# A nanobody against a halobacterial output domain

The target was a Halobacterial output domain-containing protein.

Target sequence: MSDGPGRSRDATPISVALPEAVAAAKGVDVLSLPPLSTEVDLEALDDLVESSGDELRISFDIRGLRIEVAGDGSVRVE

Starting nanobody, numbered sequentially along the chain: QVQLQESGGGLVQAGGSLRLSCAASGSSFSDAPMGWYRQAPGKQREFVAISLRKNVVYAGSVKGRFTISRDNAKNTVYLQMNSLEPEDTAVYYCNVNEYDDDYWGQGTQVTVSA

Predicted complex (target, then binder):
């Protein structure tokens, strides 16, 4: 249905990838990270990335980190 | 029942600034995603910026130039647009997404002349 644009089903949802990236940047285990869902609507973020084309690039700040997310679902912490 | 009213669009020279406002009525949205999309002639509507709870998210093309803010007491979201470029010319739409409901404003035209 929504998977016709060629995006791989192997891509990790942002709701999973973002906490892992933030935890890695802070040097902590992801299970020790206070939930990000209180600061950002992770479901809405997943929906935004999933509904967008491969050219999407988004940026935001969370927990003192600059986050960039590409349309392929990749997460970069600066 | 839910109505979104955009304002603040207009004609501006490149390098200029505009501030868009979107007031929601008919319901109160304190935690719902609220944001801005735009559609240039002949193009698909594209994401600009969105307020997601206590965080804000931007399209890369507007990062550093646009700022979204939210006033829950006024049920209003704002988009401050600085350093405008001709490619920012579009109709800007306010959007509120609450559960299964997607609400859109009528749009406000922003035209940036070279």
């Amino acid at each position: 249905m929504s998977d016709g644009p060629g995006r791989s089903r192997d891509a990790t949802p942002i709701s999973v990838a973002l906490p892992e990236a933030v935890a890695a940047a802070k040097g902590v285990d992801v299970l020790s990270l206070p939930p990000l869902s209180t600061e950002v609507d992770l479901e809405a973020l997943d929906d935004l990335v999933e509904s967008s084309g491969d050219e999407l690039r988004i940026s935001f700040d969370i927990r003192g980190l600059r986050i960039e997310v590409a349309g392929d679902g990749s997460v970069r912490v600066e | 029942q839910v109505q979104l009213q955009e304002s603040g669009g207009g004609l501006v020279q490149a390098g200029g600034s505009l501030r868009l406002s979107c007031a929601a009525s008919g319901s109160s949205f304190s935690d719902a995603p609220m944001g801005w999309y735009r559609q240039a002639p002949g193009k698909q509507r594209e994401f600009v910026a969105i307020s997601l709870r206590k965080n804000v998210v931007y399209a890369g093309s507007v990062k550093g130039r646009f700022t979204i803010s939210r006033d829950n007491a006024k049920n209003t979201v704002y988009l401050q647009m600085n350093s405008l470029e001709p490619e920012d010319t579009a109709v800007y739409y306010c959007n509120v997404n609450e559960y299964d409901d997607d609400y859109w404003g009528q749009g406000t035209q922003v035209t940036v002349s070279a």

All structures and effects on binding described here were computed rather than measured.

## CDR2 and the target's Ser37–Asp41 stretch

The first candidate was Arg53Ala, in the binder's CDR2. Arg53 hydrogen-bonded to the backbone of target Ser37 and lay against target Val40 and Asp41. The mutation was predicted to be harmful, and the complex could no longer be modelled reliably. A methyl group probably could not replace the reach and surface of arginine.

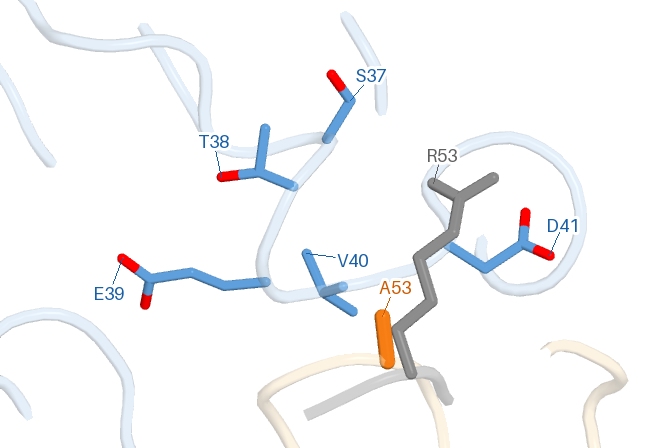
Arg53Ala laid onto the earlier pose beside target Ser37–Asp41, with the old side chain gray, the new one orange and target residues blue. These views use one predicted model apiece and draw its polar contacts as dashes; the text goes by what most predictions agree on, which may be fewer bonds.

Arg53Ser replaced the same arginine, with its bond to target Ser37, by a small polar residue. This was a predicted loss, again without a dependable binding geometry. Serine can hydrogen-bond, but was presumably too short to do so here.

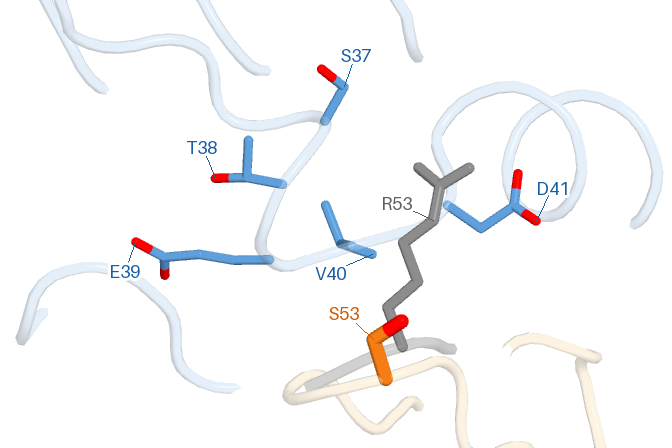
Arg53Ser laid onto the earlier pose beside target Ser37–Asp41.

Leu52Arg + Arg53Asp + Ala59Pro also altered Leu52, which rested on target Val40, Asp41, Ala44 and Leu45, and Ala59, which grazed target Arg57 and Ile58. The combination was predicted to be harmful, and its placement was uncertain. Burying arginine in a largely nonpolar patch or bringing aspartate near target Asp41 could each have been costly.

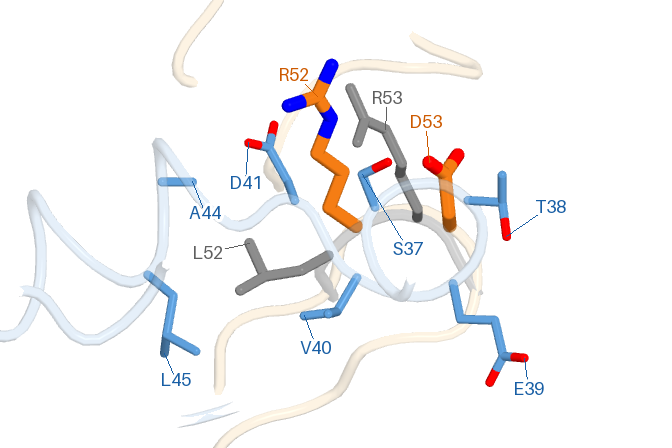
Leu52Arg and Arg53Asp laid onto the earlier pose near target Val40, Asp41, Ala44 and Leu45.

In Arg53Gly + Lys54Leu + Asp101Arg, Arg53 was joined by Lys54, which lay against target Glu39 and shared a backbone hydrogen bond with it, and by CDR3's Asp101, which had no steady contact. A predicted loss followed, with no trustworthy model of the complex. Removing the side chain at 53 was a plausible cause, given the alanine and serine results.

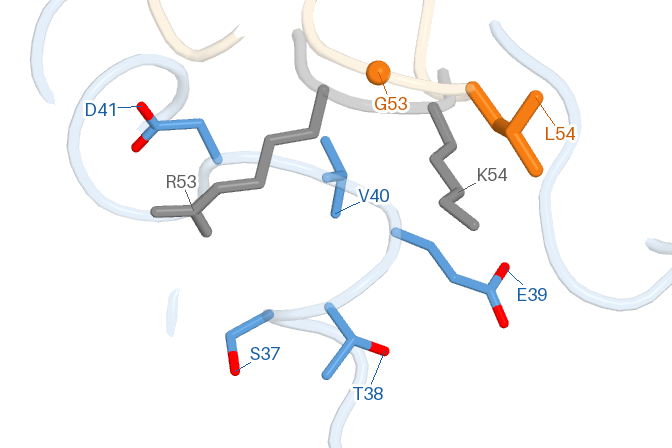
Arg53Gly and Lys54Leu laid onto the earlier pose beside target Ser37–Asp41.

Arg53Tyr + Lys54Arg + Tyr58Ile changed the same CDR2 pair along with Tyr58, whose backbone bonded to that of target Ser59. The set was predicted to be harmless but no better, so the starting design remained the running best. Tyr53 covered target Thr38 through Asp41, Arg54 touched Glu39 without the backbone bond, and Ile58 kept the bond to Ser59. A large uncharged residue could apparently stand in for Arg53.

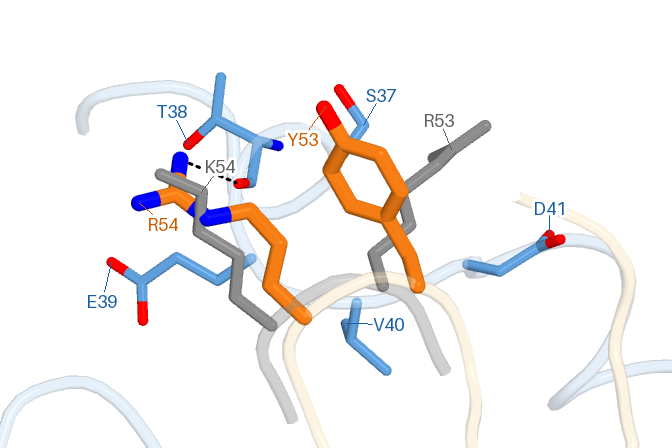
Arg53Tyr and Lys54Arg beside target Ser37–Asp41.

Ala32Thr + Arg53Leu + Asn97Arg exchanged the arginine over target Val40 and Asp41, plus a CDR1 and a CDR3 residue that had no steady contact. This brought a predicted gain, and all three mutations entered the running best. Leu53 settled against target Thr38, Glu39 and Val40, Arg97 brushed target Asp47, and Thr32 still made no lasting contact. Nonpolar packing and charge attraction may both have helped, but their shares could not be separated.

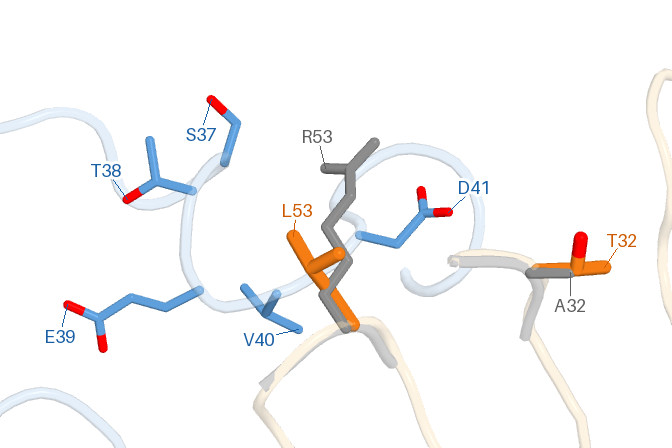
Arg53Leu and Ala32Thr, with target Ser37–Asp41.

Leu52Ile + Leu53Phe + Arg97Leu came next. In the running best, Leu52 touched target Val40 and Leu45, Leu53 covered Thr38 to Val40, and Arg97 just reached Asp47. The result was a large predicted loss. Phe53 kept the same partners, but Ile52 traded Leu45 for Asp41 and Ala44, and Leu97 had no steady contact. A salt bridge from binder Lys63 to target Asp61 also disappeared. Poorer shape at 52 or the missing charge at 97 might have been responsible.

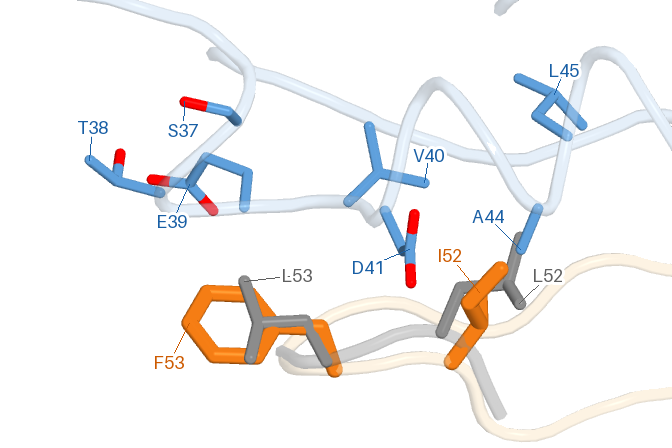
Leu53Phe and Leu52Ile near target Thr38–Asp41, Ala44 and Leu45.

## CDR2 along the target's Arg57–Ile62 strand

Val56Ile + Tyr58Trp + Arg97Lys involved binder Val56, which skimmed target Ser59 and Phe60, Tyr58 with its backbone bond to Ser59, and Arg97 near Asp47. Together they were predicted to be harmful. Ile56 remained peripheral, while Trp58 kept the backbone bond, added a hydrogen bond to Ser59 and leaned on Ser59 and Phe60. Binder Asn55 also gained a bond to target Glu39. However, Lys97 had no steady partner and the Lys63 salt bridge was lost. Added contacts had not guaranteed improvement, perhaps because lysine substituted poorly for Arg97.

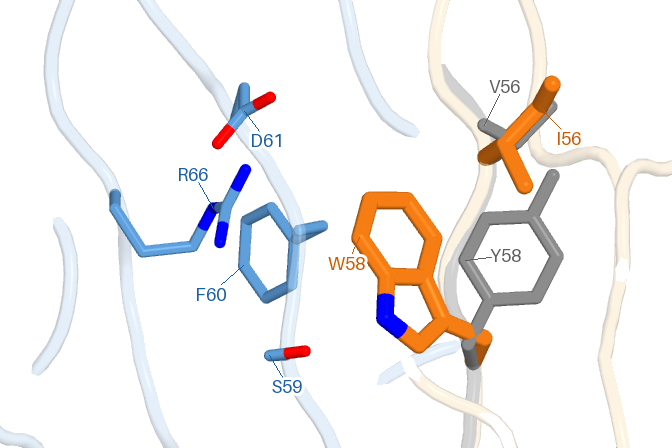
Tyr58Trp and Val56Ile near target Ser59, Phe60, Asp61 and Arg66.

Asn55Thr changed a residue that spanned two target segments: it paired backbones with Glu39, touched Val40 and hydrogen-bonded to the backbone of Asp61. This single mutation gave a large predicted gain and joined the running best. Thr55 gave up the Asp61 bond but kept the pairing, made a further bond to the Glu39 backbone and nestled against Val40 and Phe60. Threonine's hydroxyl and methyl groups probably suited a site offering backbone polar atoms beside nonpolar side chains. The Lys63 salt bridge vanished here too, so it was evidently dispensable.

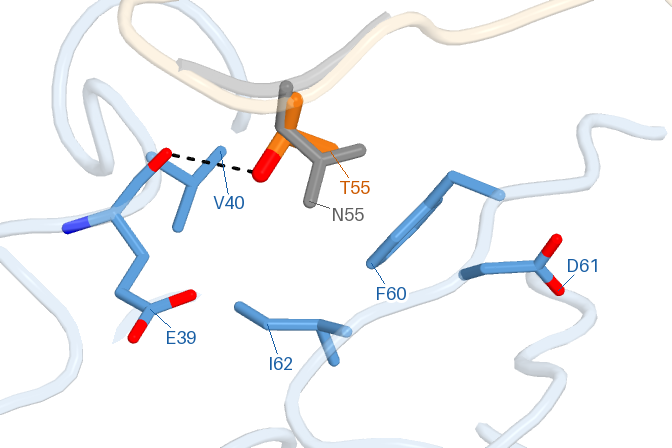
Asn55Thr among target Glu39, Val40, Phe60, Asp61 and Ile62.

## Around the target's Thr38–Asp47 segment

Leu53Val shortened the side chain lying over target Thr38, Glu39 and Val40. It was predicted to be very harmful. Val53 touched Glu39, Val40 and Asp41 but missed Thr38, and binder Pro33 and Leu52 both lost contact with target Ala44. Being nonpolar was therefore insufficient. The position seemed to need more reach, and branching close to the backbone may have disturbed the loop.

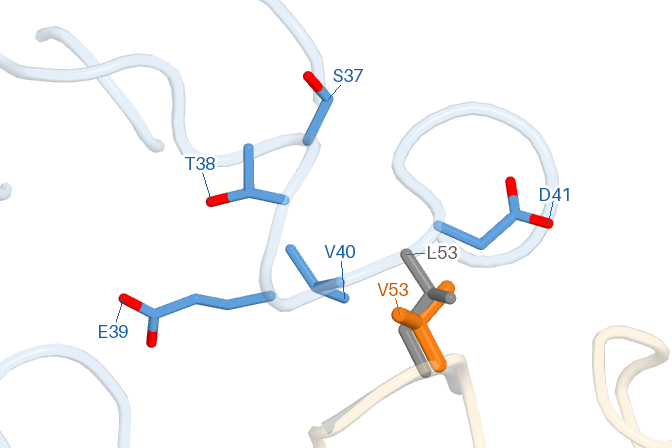
Leu53Val beside target Ser37–Asp41.

Arg97Ala removed a CDR3 side chain that made only slight contact with target Asp47. The predicted loss was large. The binder shifted on the target, leaving Ala97 faintly touching target Glu55, Leu56 and Arg57. Arginine's attraction to Asp47 may have helped orient the binder, which would also fit the losing candidates with leucine or lysine here. A light contact could thus matter considerably.

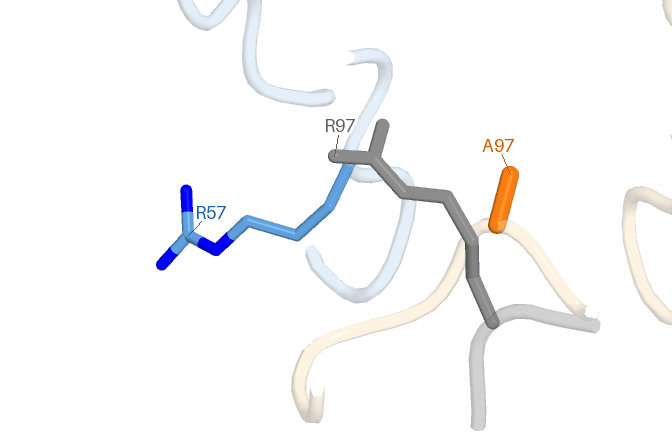
Arg97Ala near target Arg57, with the old binder laid onto the new pose.

Leu53Glu + Lys54Tyr + Thr55Tyr rewrote the CDR2 residues that together held target Thr38 to Val40 and Phe60. This was predicted to be strongly harmful, and no reliable complex emerged. Glutamate would have faced the target's acidic Glu39 and Asp41, while tyrosine may have been too bulky for threonine's site.

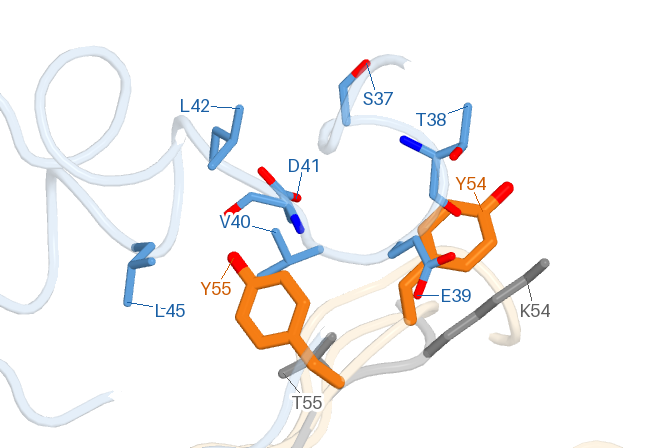
Thr55Tyr and Lys54Tyr laid onto the earlier pose near target Ser37–Leu42 and Leu45.

Lys54Tyr + Thr55Lys + Ala59Ser changed both residues that paired with the backbone of target Glu39, plus the alanine skirting target Arg57 and Ile58. A large predicted loss resulted, with the binder's position unresolved. Lysine probably fitted poorly between target Val40 and Phe60, although Tyr54, shared with the previous candidate, could not be cleared.

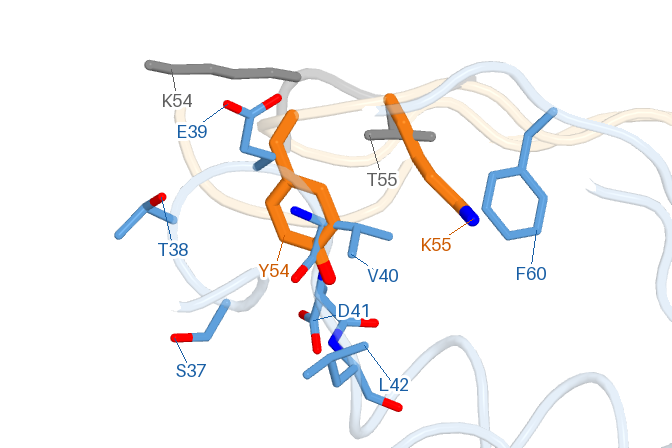
Thr55Lys and Lys54Tyr laid onto the earlier pose near target Ser37–Leu42 and Phe60.

Ser28Ile + Tyr99Gly + Asp102Lys altered one CDR1 and two CDR3 residues, none in steady contact with the target. The set was predicted to be helpful and became part of the running best. Lys102 formed a salt bridge with target Asp47, while Ile28 and Gly99 stayed out of the interface. Reversing a charge near an acidic residue was the most visible explanation, though that mutation was never tested alone.

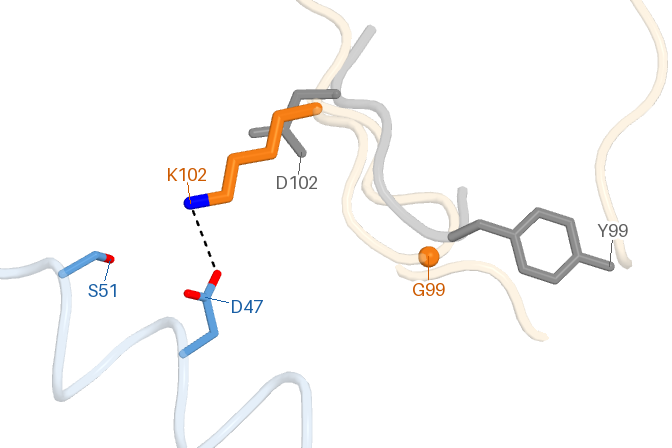
Asp102Lys and Tyr99Gly, with target Asp47 and Ser51.

## Side chains and backbone pairing in CDR2

In Leu52Val + Lys54Pro + Tyr58Glu, the outgoing leucine touched target Val40, Ala44 and Leu45, while the lysine and tyrosine paired backbones with target Glu39 and Ser59, respectively. The candidate showed a large predicted loss. Val52 reached only Val40 and Asp41, Pro54 touched Glu39 without the backbone bond, and Glu58 kept its bond to Ser59. Binder Leu53 also lost its hold on Thr38 to Val40. A shorter residue at 52 and a rigid proline at 54 may have unseated the loop.

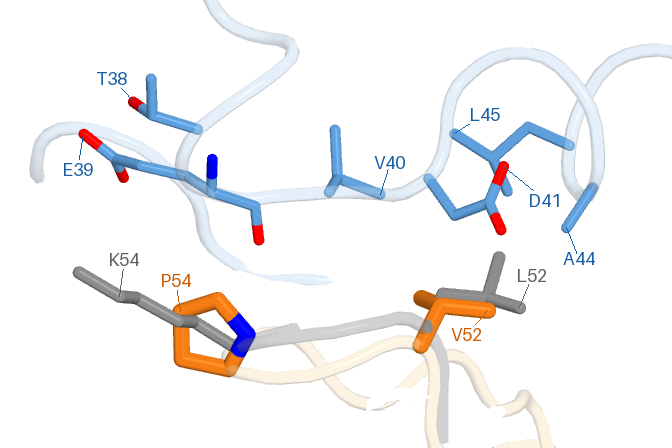
Leu52Val and Lys54Pro near target Thr38–Asp41, Ala44 and Leu45.

Lys54Leu, now on its own, removed the positive charge lying against target Glu39. It was predicted to be harmless, with essentially no change, and was not carried forward. Leu54 preserved both the contact and the backbone bond to Glu39. Lysine's charge apparently contributed little, which also pointed away from this mutation as the cause of the earlier loss with Arg53Gly.

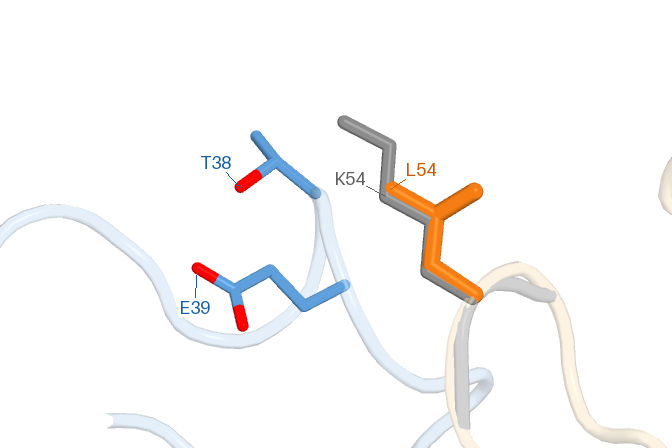
Lys54Leu beside target Thr38 and Glu39.

Ile50Val + Val57Asp + Tyr58Asp changed binder Ile50, which grazed target Leu48, Val57, which sat on target Ile58 and Phe60, and Tyr58, bonded to the Ser59 backbone. The mutations were predicted to be very harmful, leaving no credible binding arrangement. Aspartate at 57 would have pressed a charge onto a hydrophobic surface, and paired aspartates may also have weakened the strand.

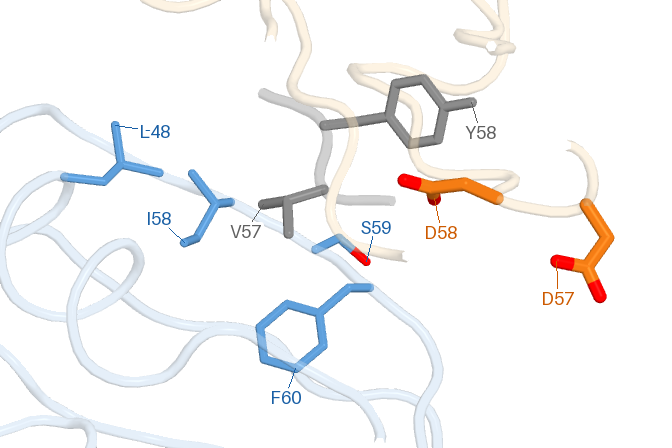
Val57Asp and Tyr58Asp laid onto the earlier pose near target Leu48, Ile58, Ser59 and Phe60.

## The whole interface

The best design carried Ser28Ile + Ala32Thr + Arg53Leu + Asn55Thr + Asn97Arg + Tyr99Gly + Asp102Lys. It represented a large predicted gain over the start, and its interface was modelled with confidence.

Final sequence: QVQLQESGGGLVQAGGSLRLSCAASGSIFSDTPMGWYRQAPGKQREFVAISLLKTVVYAGSVKGRFTISRDNAKNTVYLQMNSLEPEDTAVYYCNVREGDDKYWGQGTQVTVSA

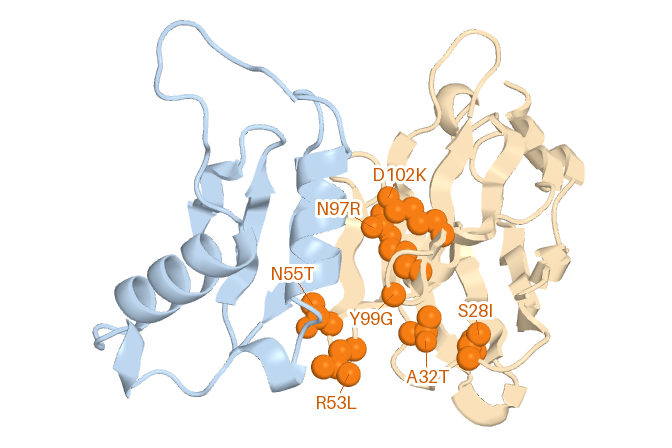
The final complex, with the target pale blue, the binder pale orange and the side chains that differ from the start as orange spheres.

## What the target wants from a binder

The predictions favored an interface built on backbone pairing and nonpolar packing. Binder residues 54 and 55 paired with target Glu39, residue 58 with Ser59, and Gly60 with Arg57. Binder Leu52 covered target Val40, Ala44 and Leu45, and Val57 covered Ile58 and Phe60. Binder Pro33 on target Ala44 and Phe47 on target Leu48, Leu56 and Ile58 completed this surface, though neither was varied.

The clearest predicted preferences were for threonine at binder position 55, combining a hydrogen bond with a compact nonpolar fit, and a side chain with leucine's reach at 53. Positive charge was favored near target Asp47, which formed salt bridges with both binder Arg97 and Lys102 in the final model. Position 54 accepted leucine as readily as lysine.

The predictions argued against short side chains at 53 and against removing Arg97. With less certainty, because these mutations came in groups, they also disfavored replacing Leu52, acidic residues at 53 or 57, proline at 54, and bulky or charged residues at 55.